Reading a nanobody interface on a HEAT repeat protein

The starting design is a nanobody that sits across a mostly helical face of a HEAT repeat-containing protein from Actinomycetes.

Target sequence: MTAAKRFERAMRLMRRHDPQSQEDGFRLLLPHAADHVGELLQAFADEHDHGLRCWLLELIGAARSPAALPLLVEQLHGDDTSLREWAARGLRLLDTKPAREHLWRARADGLIG

Starting nanobody: DVQLQESGGGSVQAGGSLTLSCTASGLNVRDFRMGWYRQAPGKERELIATIALAMPPVYKDSVQGRFIITRDNTGDNTKSTVTLQMNRLKPEDTAVYYCNTFDSPTRTDTWGQGTRVTVSS

This is the structural model for those sequences.
């Protein structure tokens, strides 16, 4: 399966309302998240379904890519508590100096626990 | 590392209710995805309900509206309890029910021992 076909299939599965299909899509993409950073960032930007945005943000965090830092920081400071928590997890996984600094500030400001 | 303990299984008449419980313990278990699976005799294990960090639950169609998954993360990050309230039970809900956690960074599943649910006609 090509990388492009893998991403397309994973997205189709995660968009279904069946939890097994969602889990299958997530697990298909998870080991390859670092190969799909640009596609993941674009998919998150375009997506409106809250649950799928959370799945995508978890995958973006799993990619451990510095390219995701701006998005993770943006969601860390947003109004959505779910996305804030996923962003914090992504920043912990990234574990660069800027990521750690943003986490310290957000915790000090009471945005995360 | 992660330990799971299910409870609450038993026998009930069709139309009845049962509450299953699963306690997960270990470092940072609050962040783990948790789910309920079931396996009827001769069938594959199937995922019926999931819950993750700060997300609404997702259900398989066959249990939607009858089963309710909830998660309690009170206290520190070393314990999490997930409950499955099962209402209007049917004989086809007869199965062994398993609690599962998934840690996405390590891609590791942990399974409970299972709890048996029998629904009589």
């Amino acid at each position: 399966m090509t990388a492009a076909k893998r991403f397309e299939r994973a997205m189709r599965l995660m968009r279904r309302h069946d939890p097994q299909s969602q889990e299958d899509g997530f697990r298909l993409l998870l080991p390859h998240a670092a190969d799909h950073v640009g596609e993941l960032l674009q998919a998150f930007a375009d997506e409106h379904d809250h649950g799928l945005r959370c799945w995508l943000l978890e995958l973006i965090g799993a990619a451990r890519s510095p390219a995701a830092l701006p998005l993770l920081v943006e969601q860390l400071h947003g109004d959505d508590t779910s996305l804030r928590e996923w962003a914090a997890r992504g920043l912990r996984l990234l574990d660069t100096k800027p990521a750690r600094e943003h986490l310290w500030r957000a915790r000090a400001d009471g945005l995360i626990g | 590392d992660v330990q799971l303990q299910e409870s609450g299984g038993g026998s009930v008449q069709a139309g009845g209710s049962l509450t299953l419980s699963c306690t997960a313990s270990g470092l940072n278990v609050r962040d783990f995805r948790m789910g309920w699976y079931r396996q009827a005799p001769g069938k594959e294990r199937e995922l019926i309900a999931t819950i993750a960090l700060a997300m609404p639950p997702v259900y398989k169609d066959s249990v939607q509206g009858r089963f309710i998954i909830t998660r309690d993360n009170t206290g520190d990050n070393t314990k999490s309890t997930v409950t499955l309230q099962m209402n209007r039970l049917k004989p086809e809900d007869t199965a062994v029910y398993y609690c599962n956690t998934f840690d996405s960074p390590t891609r590791t599943d942990t399974w409970g021992q299972g709890t048996r649910v029998t629904v009589s006609s």

CDR1 makes salt bridges with target Glu58, Glu85 and Arg92. CDR2 gathers around target Trp86, CDR3 covers target Phe26, Arg27 and Leu30, and the framework rests near target Pro19. Each step mutates the best design so far and is compared with it. Numbering is sequential along each chain. All structures and binding outcomes here are computational estimates, and none has been measured.

Problem 1. Binder Ser104 hydrogen-bonds to target Glu58 and Arg89, and binder Arg107 lies against target Leu30 and Pro31. If we make S104D and R107M, do we lose affinity?

Solution. Yes, predicted affinity falls sharply, and no reliable pose emerges. Aspartate may be repelled by target Glu58, though either mutation could be responsible.

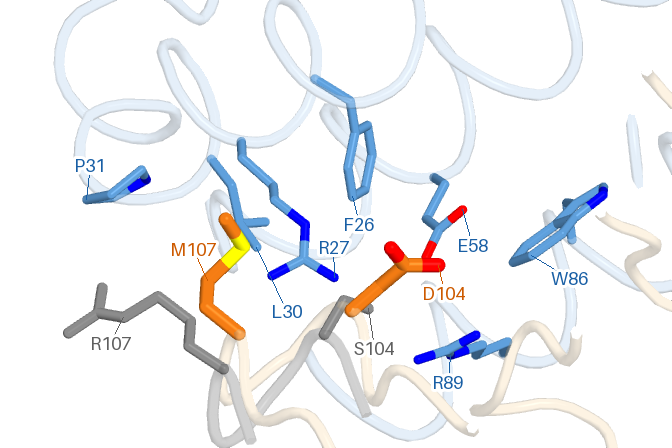
S104D and R107M laid onto the earlier pose near target Leu30 and Glu58, with old side chains gray, new ones orange and target residues blue. Only one of the repeated predictions is pictured each time, with dashes for its possible hydrogen bonds; only those that persist from model to model count as bonds in the text.

Problem 2. Binder Arg33 pairs with target Glu58, binder Leu53 contacts target Glu85 and Trp86, and binder Tyr59 grazes target His17 and Pro19. Would binding be better or worse after R33K, L53A and Y59S?

Solution. Much worse, by prediction. The lysine pairs with target Glu23 instead, the alanine holds no steady contact, and binder Lys60 loses target Asp18 and Pro19. These losses probably add up.

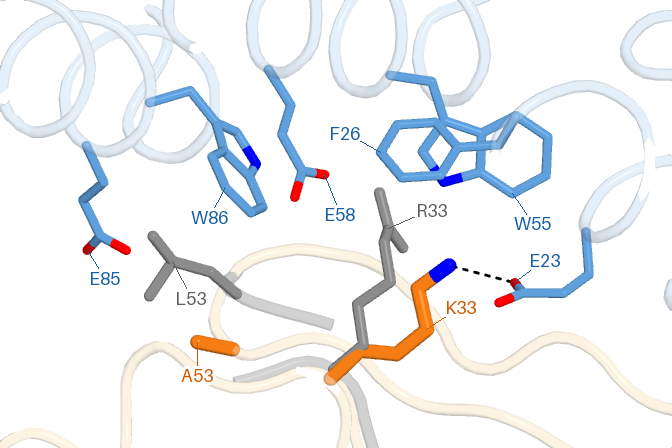
R33K and L53A near target Glu23, Glu58 and Trp86.

Problem 3. R33W and L53V replace the same partners of target Glu58 and Trp86. Is this a gain, a loss or neutral for binding?

Solution. A large predicted loss, with no dependable pose. Tryptophan cannot make arginine's salt bridge, which may be part of the cause.

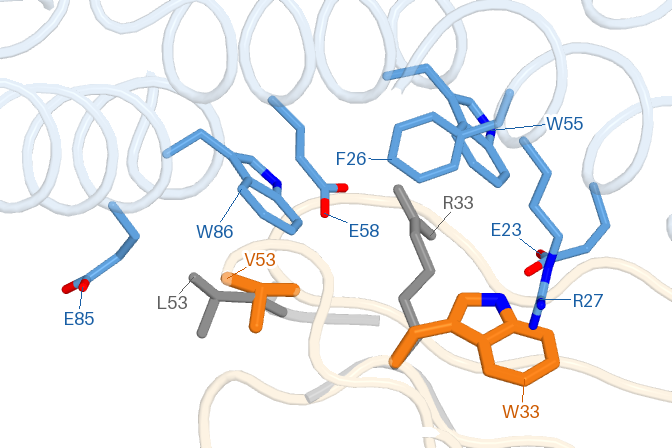
R33W and L53V laid onto the earlier pose near target Glu58 and Trp86.

Problem 4. Binder Arg30 pairs with target Glu85, and binder Val58 rests on target Pro19. Do R30N and V58Y make the association less stable?

Solution. Yes, it is predicted to be far less stable. The salt bridge disappears, and the tyrosine meets target Gln22 instead of Pro19. Its ring may be too bulky for the valine's place.

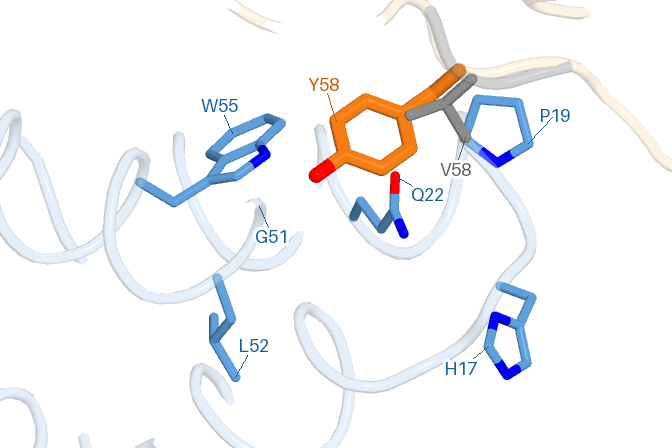
V58Y near target Pro19 and Gln22.

Problem 5. Binder Arg33, Val58 and Asp109 engage target Glu58, Pro19 and Arg27, respectively. If we make R33Y, V58A and D109E, do we lose affinity?

Solution. Yes, computed affinity drops steeply, and the binder cannot be placed with confidence. Removing the positive charge facing target Glu58 is one plausible cause.

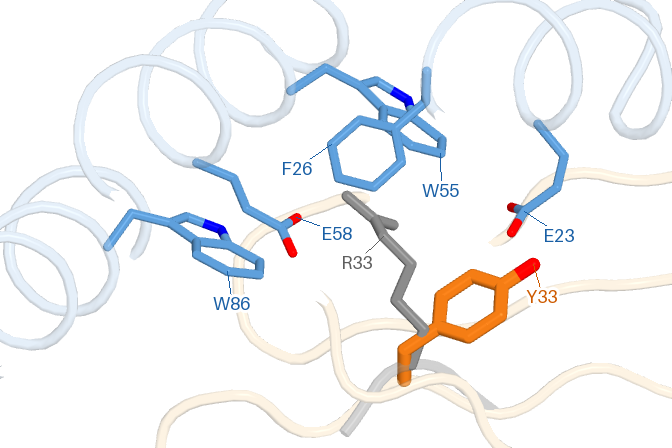
R33Y laid onto the earlier pose near target Glu23, Trp55 and Glu58.

Problem 6. Binder Arg30 and Leu53 both touch target Glu85, and the leucine also meets target Trp86. Would binding be better or worse after R30L and L53I?

Solution. Neither, it is predicted to be similar, and the start remains the best design so far. Isoleucine preserves the packing, while binder position 30 loses its salt bridge, which therefore seems dispensable.

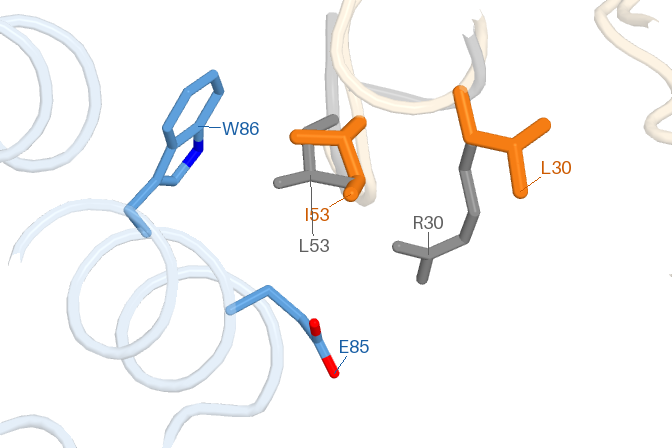
L53I and R30L near target Glu85 and Trp86.

Problem 7. Binder Ser104 sits among target Phe26, Leu30, Glu58 and Arg89, and binder Asp109 pairs with target Arg27. Label S104Y with D109E as gain, loss or neutral.

Solution. A large predicted loss, leaving the pose uncertain. Tyrosine may overfill the serine's niche, although the longer acid could also contribute.

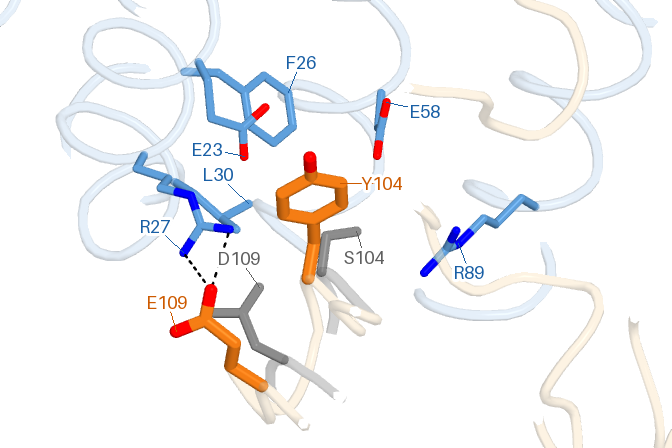
S104Y and D109E near target Phe26, Arg27 and Glu58.

Problem 8. Binder Ala52 brushes target Trp86, and binder Pro105 leans on target Leu93. Do A52N and P105V make the association less stable?

Solution. No, the modelled association becomes more stable, and both mutations are carried forward. The asparagine has no consistent contact, and the valine only skims target Arg64, Arg89 and Leu93. Elsewhere, binder Arg33 gains a salt bridge with target Glu23 and packing against Phe26, while binder Asp31 loses a backbone hydrogen bond to target Arg89. The benefit may be indirect, through resettling of the loops.

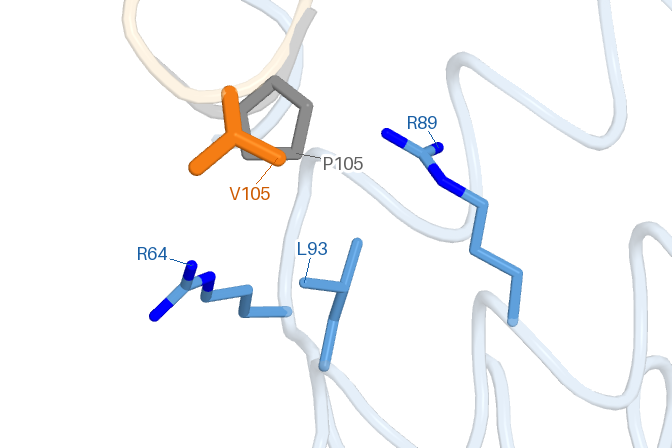
P105V near target Arg64, Arg89 and Leu93.

Problem 9. Binder Leu53 now contacts target Trp86, and binder Arg107 covers target Leu30 and Pro31. If we make L53F and R107I, do we lose affinity?

Solution. Yes, predicted affinity falls. The isoleucine keeps both contacts, but the phenylalanine settles on target Glu85 rather than Trp86, and binder Ser104 loses target Phe26. This lost packing may outweigh a regained salt bridge between binder Arg30 and target Glu85.

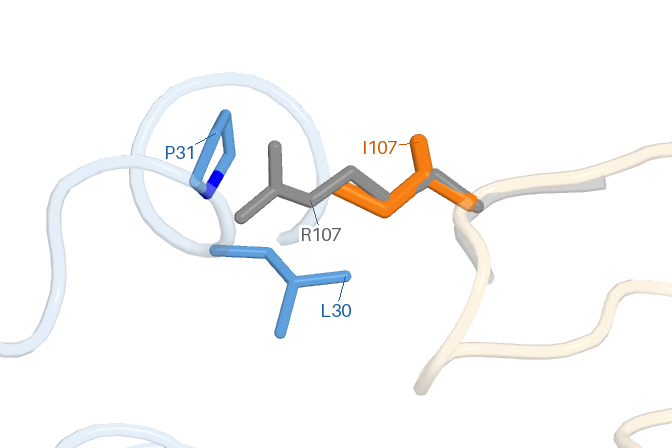
R107I near target Leu30 and Pro31.

Problem 10. Binder Thr50 grazes target Pro19, binder Val58 rests on it, and binder Val105 skims target Leu93. Would binding be better or worse after T50L, V58A and V105Q?

Solution. Worse, by prediction. The leucine reaches target Glu23, the alanine retains Pro19, and the glutamine lies against Leu93. These contacts offer no clear explanation.

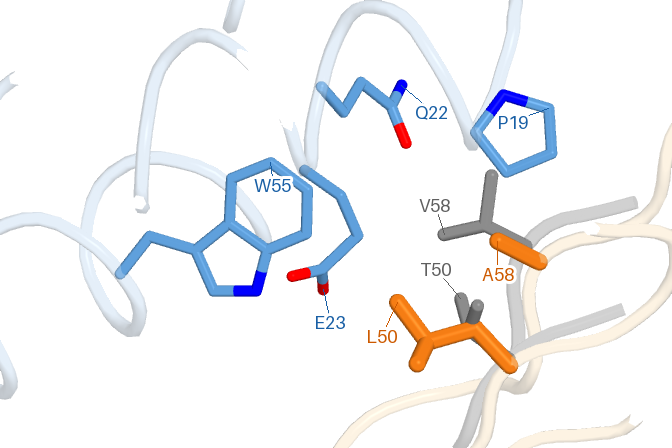
V58A and T50L near target Pro19 and Glu23.

Problem 11. Binder Leu53 touches target Trp86, while binder Pro56 has no regular partner. Label L53F with P56A as gain, loss or neutral.

Solution. A predicted gain, and both mutations are kept. The phenylalanine spans target Glu85 and Trp86, and the alanine makes no lasting contact. Since the same ring misses Trp86 in step 9, its value probably depends on the accompanying mutations.

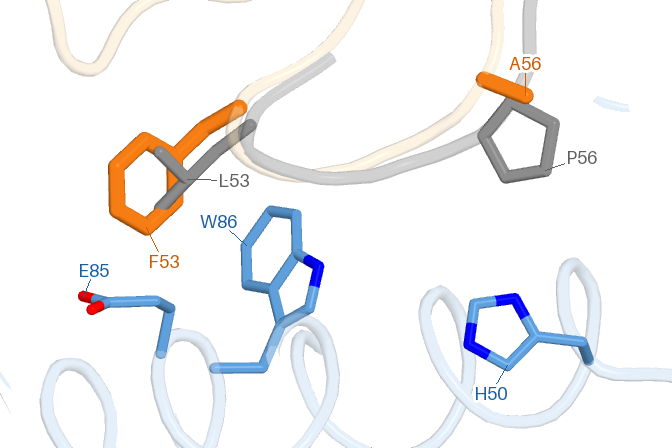
L53F and P56A with target His50, Glu85 and Trp86.

Problem 12. Binder Arg33 now bridges target Glu23 and Glu58, though it lies near positively charged target Arg27, the partner of binder Asp109. Do R33Y and D109Y make the association less stable?

Solution. Yes, the computed association is far less stable, and the pose changes. Binder Tyr33 meets target Pro19 and Gln22, while binder Tyr109 only brushes target Pro19 and Gln20. The lost salt bridges likely help orient the binder.

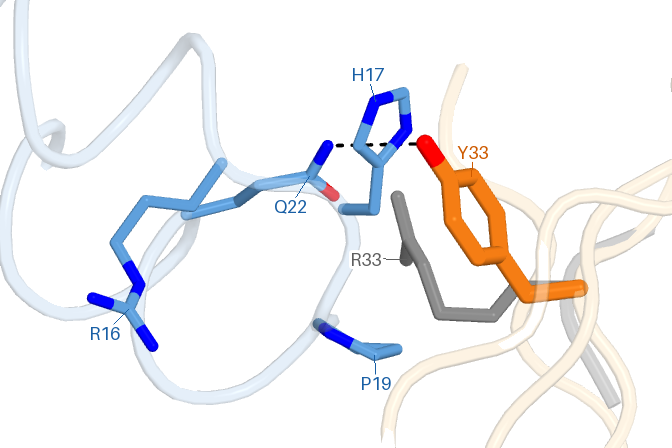
R33Y near target Pro19 and Gln22, with the old binder laid onto the new pose.

Problem 13. Binder Phe53 covers target Glu85 and Trp86, and binder Phe102 covers target Arg27 and Leu30. If we make F53L and F102L, do we lose affinity?

Solution. Yes, predicted affinity falls greatly, with no trustworthy pose. Earlier designs sit well with leucine at binder position 53, so suspicion leans toward the missing ring at 102.

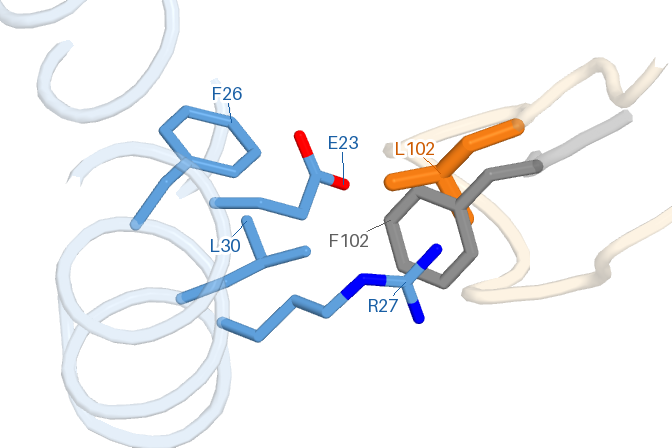
F102L near target Phe26, Arg27 and Leu30.

Problem 14. Binder Arg33 holds target Glu23, Phe26 and Glu58, and binder Phe53 holds target Glu85 and Trp86. Would binding be better or worse after R33A and F53L?

Solution. It is expected to be much worse. The alanine falls out of steady contact, the leucine keeps only target Trp86, and binder Met55 loses target Gly51, Cys54 and Trp55. Losing the arginine may loosen neighboring packing too.

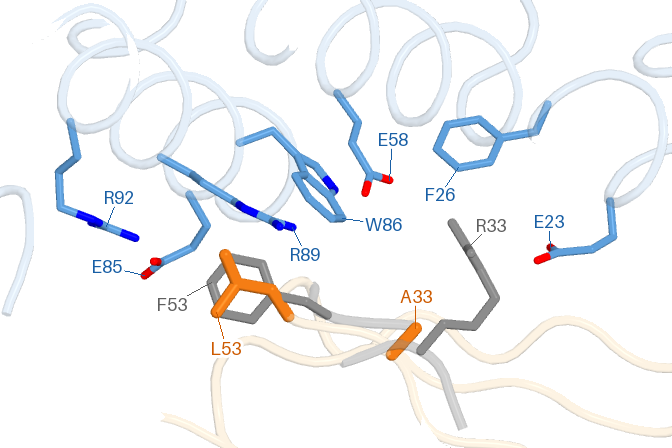
R33A and F53L near target Glu23, Glu58 and Trp86.

Problem 15. Binder Asn52 and Phe53 both lie against target Trp86, while binder Arg33 pairs with target Glu23 and Glu58. Label R33F, N52D and F53L together as gain, loss or neutral.

Solution. A large predicted loss, without a reliable pose. Removing a positive charge and adding a negative one probably suits this acidic patch poorly.

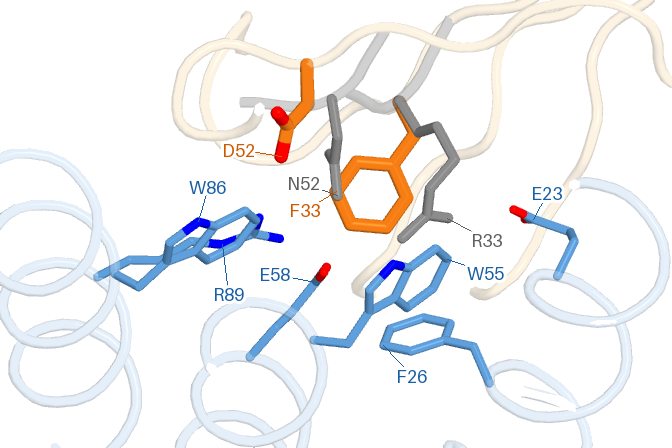
R33F and N52D laid onto the earlier pose near target Glu23, Glu58 and Trp86.

Problem 16. Binder Asn28 has no consistent contact, binder Asp31 grazes target Arg89, and binder Arg107 rests on target Leu30 and Pro31. Do N28G, D31E and R107I make the association less stable?

Solution. No, it is predicted to become more stable, and all three mutations are carried forward. The glutamate forms salt bridges with target Arg89 and Arg92, the isoleucine retains its predecessor's contacts, and the glycine adds none. Binder Phe53 also gains target Arg89, and binder Ala54 gains target Glu85. The acid's longer reach is a likely contributor, though it is never tested alone.

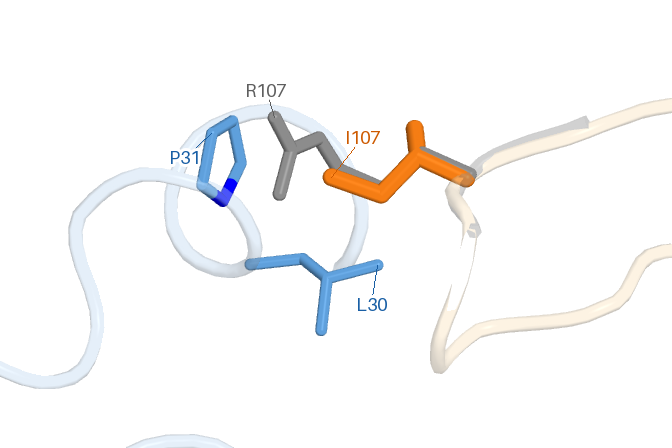
R107I near target Leu30 and Pro31.

Problem 17. Binder Phe102 touches target Arg27 and Leu30, and binder Ile107 touches target Leu30 and Pro31. If we make F102W and I107T, do we lose affinity?

Solution. Yes, predicted affinity falls. The tryptophan adds target Phe26, but the threonine scarcely reaches target Leu30. Binder Arg33 loses target Phe26 and Glu58, and binder Ser104 loses target Leu30, suggesting that the larger ring crowds its neighbors.

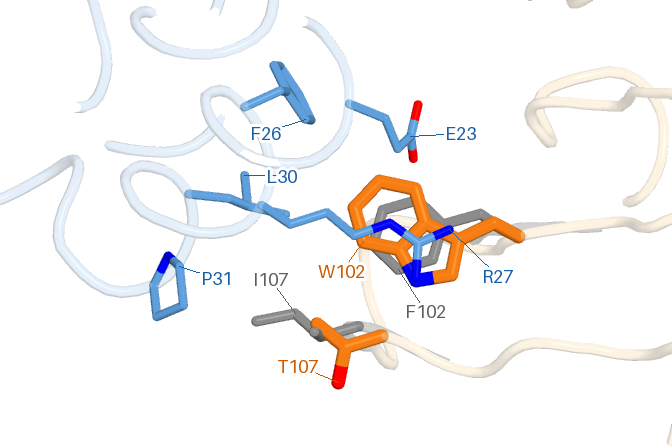
F102W and I107T near target Phe26, Arg27 and Leu30.

The best design overall comes from step 16 and is predicted to bind far better than the start. It carries N28G, D31E, A52N, L53F, P56A, P105V and R107I.

Final nanobody: DVQLQESGGGSVQAGGSLTLSCTASGLGVREFRMGWYRQAPGKERELIATINFAMAPVYKDSVQGRFIITRDNTGDNTKSTVTLQMNRLKPEDTAVYYCNTFDSVTITDTWGQGTRVTVSS

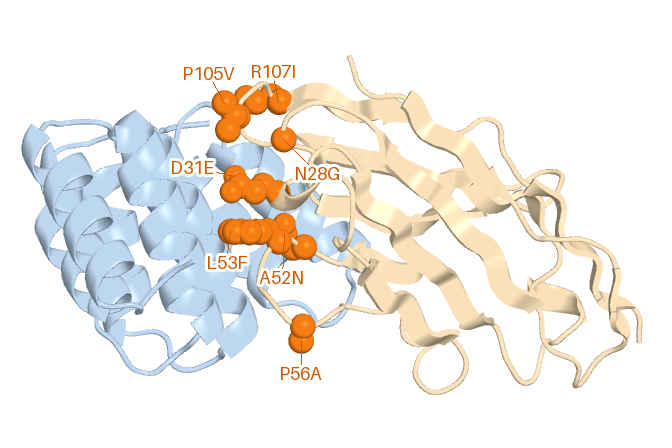
The final complex, with the target pale blue, the binder pale orange and side chains that differ from the start as orange spheres.

Against this target, the predictions favor matched charges: binder Arg33 between target Glu23 and Glu58, binder Glu31 reaching target Arg89 and Arg92, binder Asp109 facing target Arg27, and binder Lys60 facing target Asp18. Small, neutral polar residues, binder Asn52 and Ser104, supply hydrogen bonds to target Glu58.

Around these, they favor fitted hydrophobic side chains: binder Phe53 on target Trp86, binder Met55 on target Trp55, binder Val58 on target Pro19, and binder Phe102 and Ile107 on target Leu30. They disfavor replacing binder Arg33, putting an acid or a large ring at 104, resizing 58 or 102, and altering Asp109. Because every step combines mutations, each of these preferences remains an inference.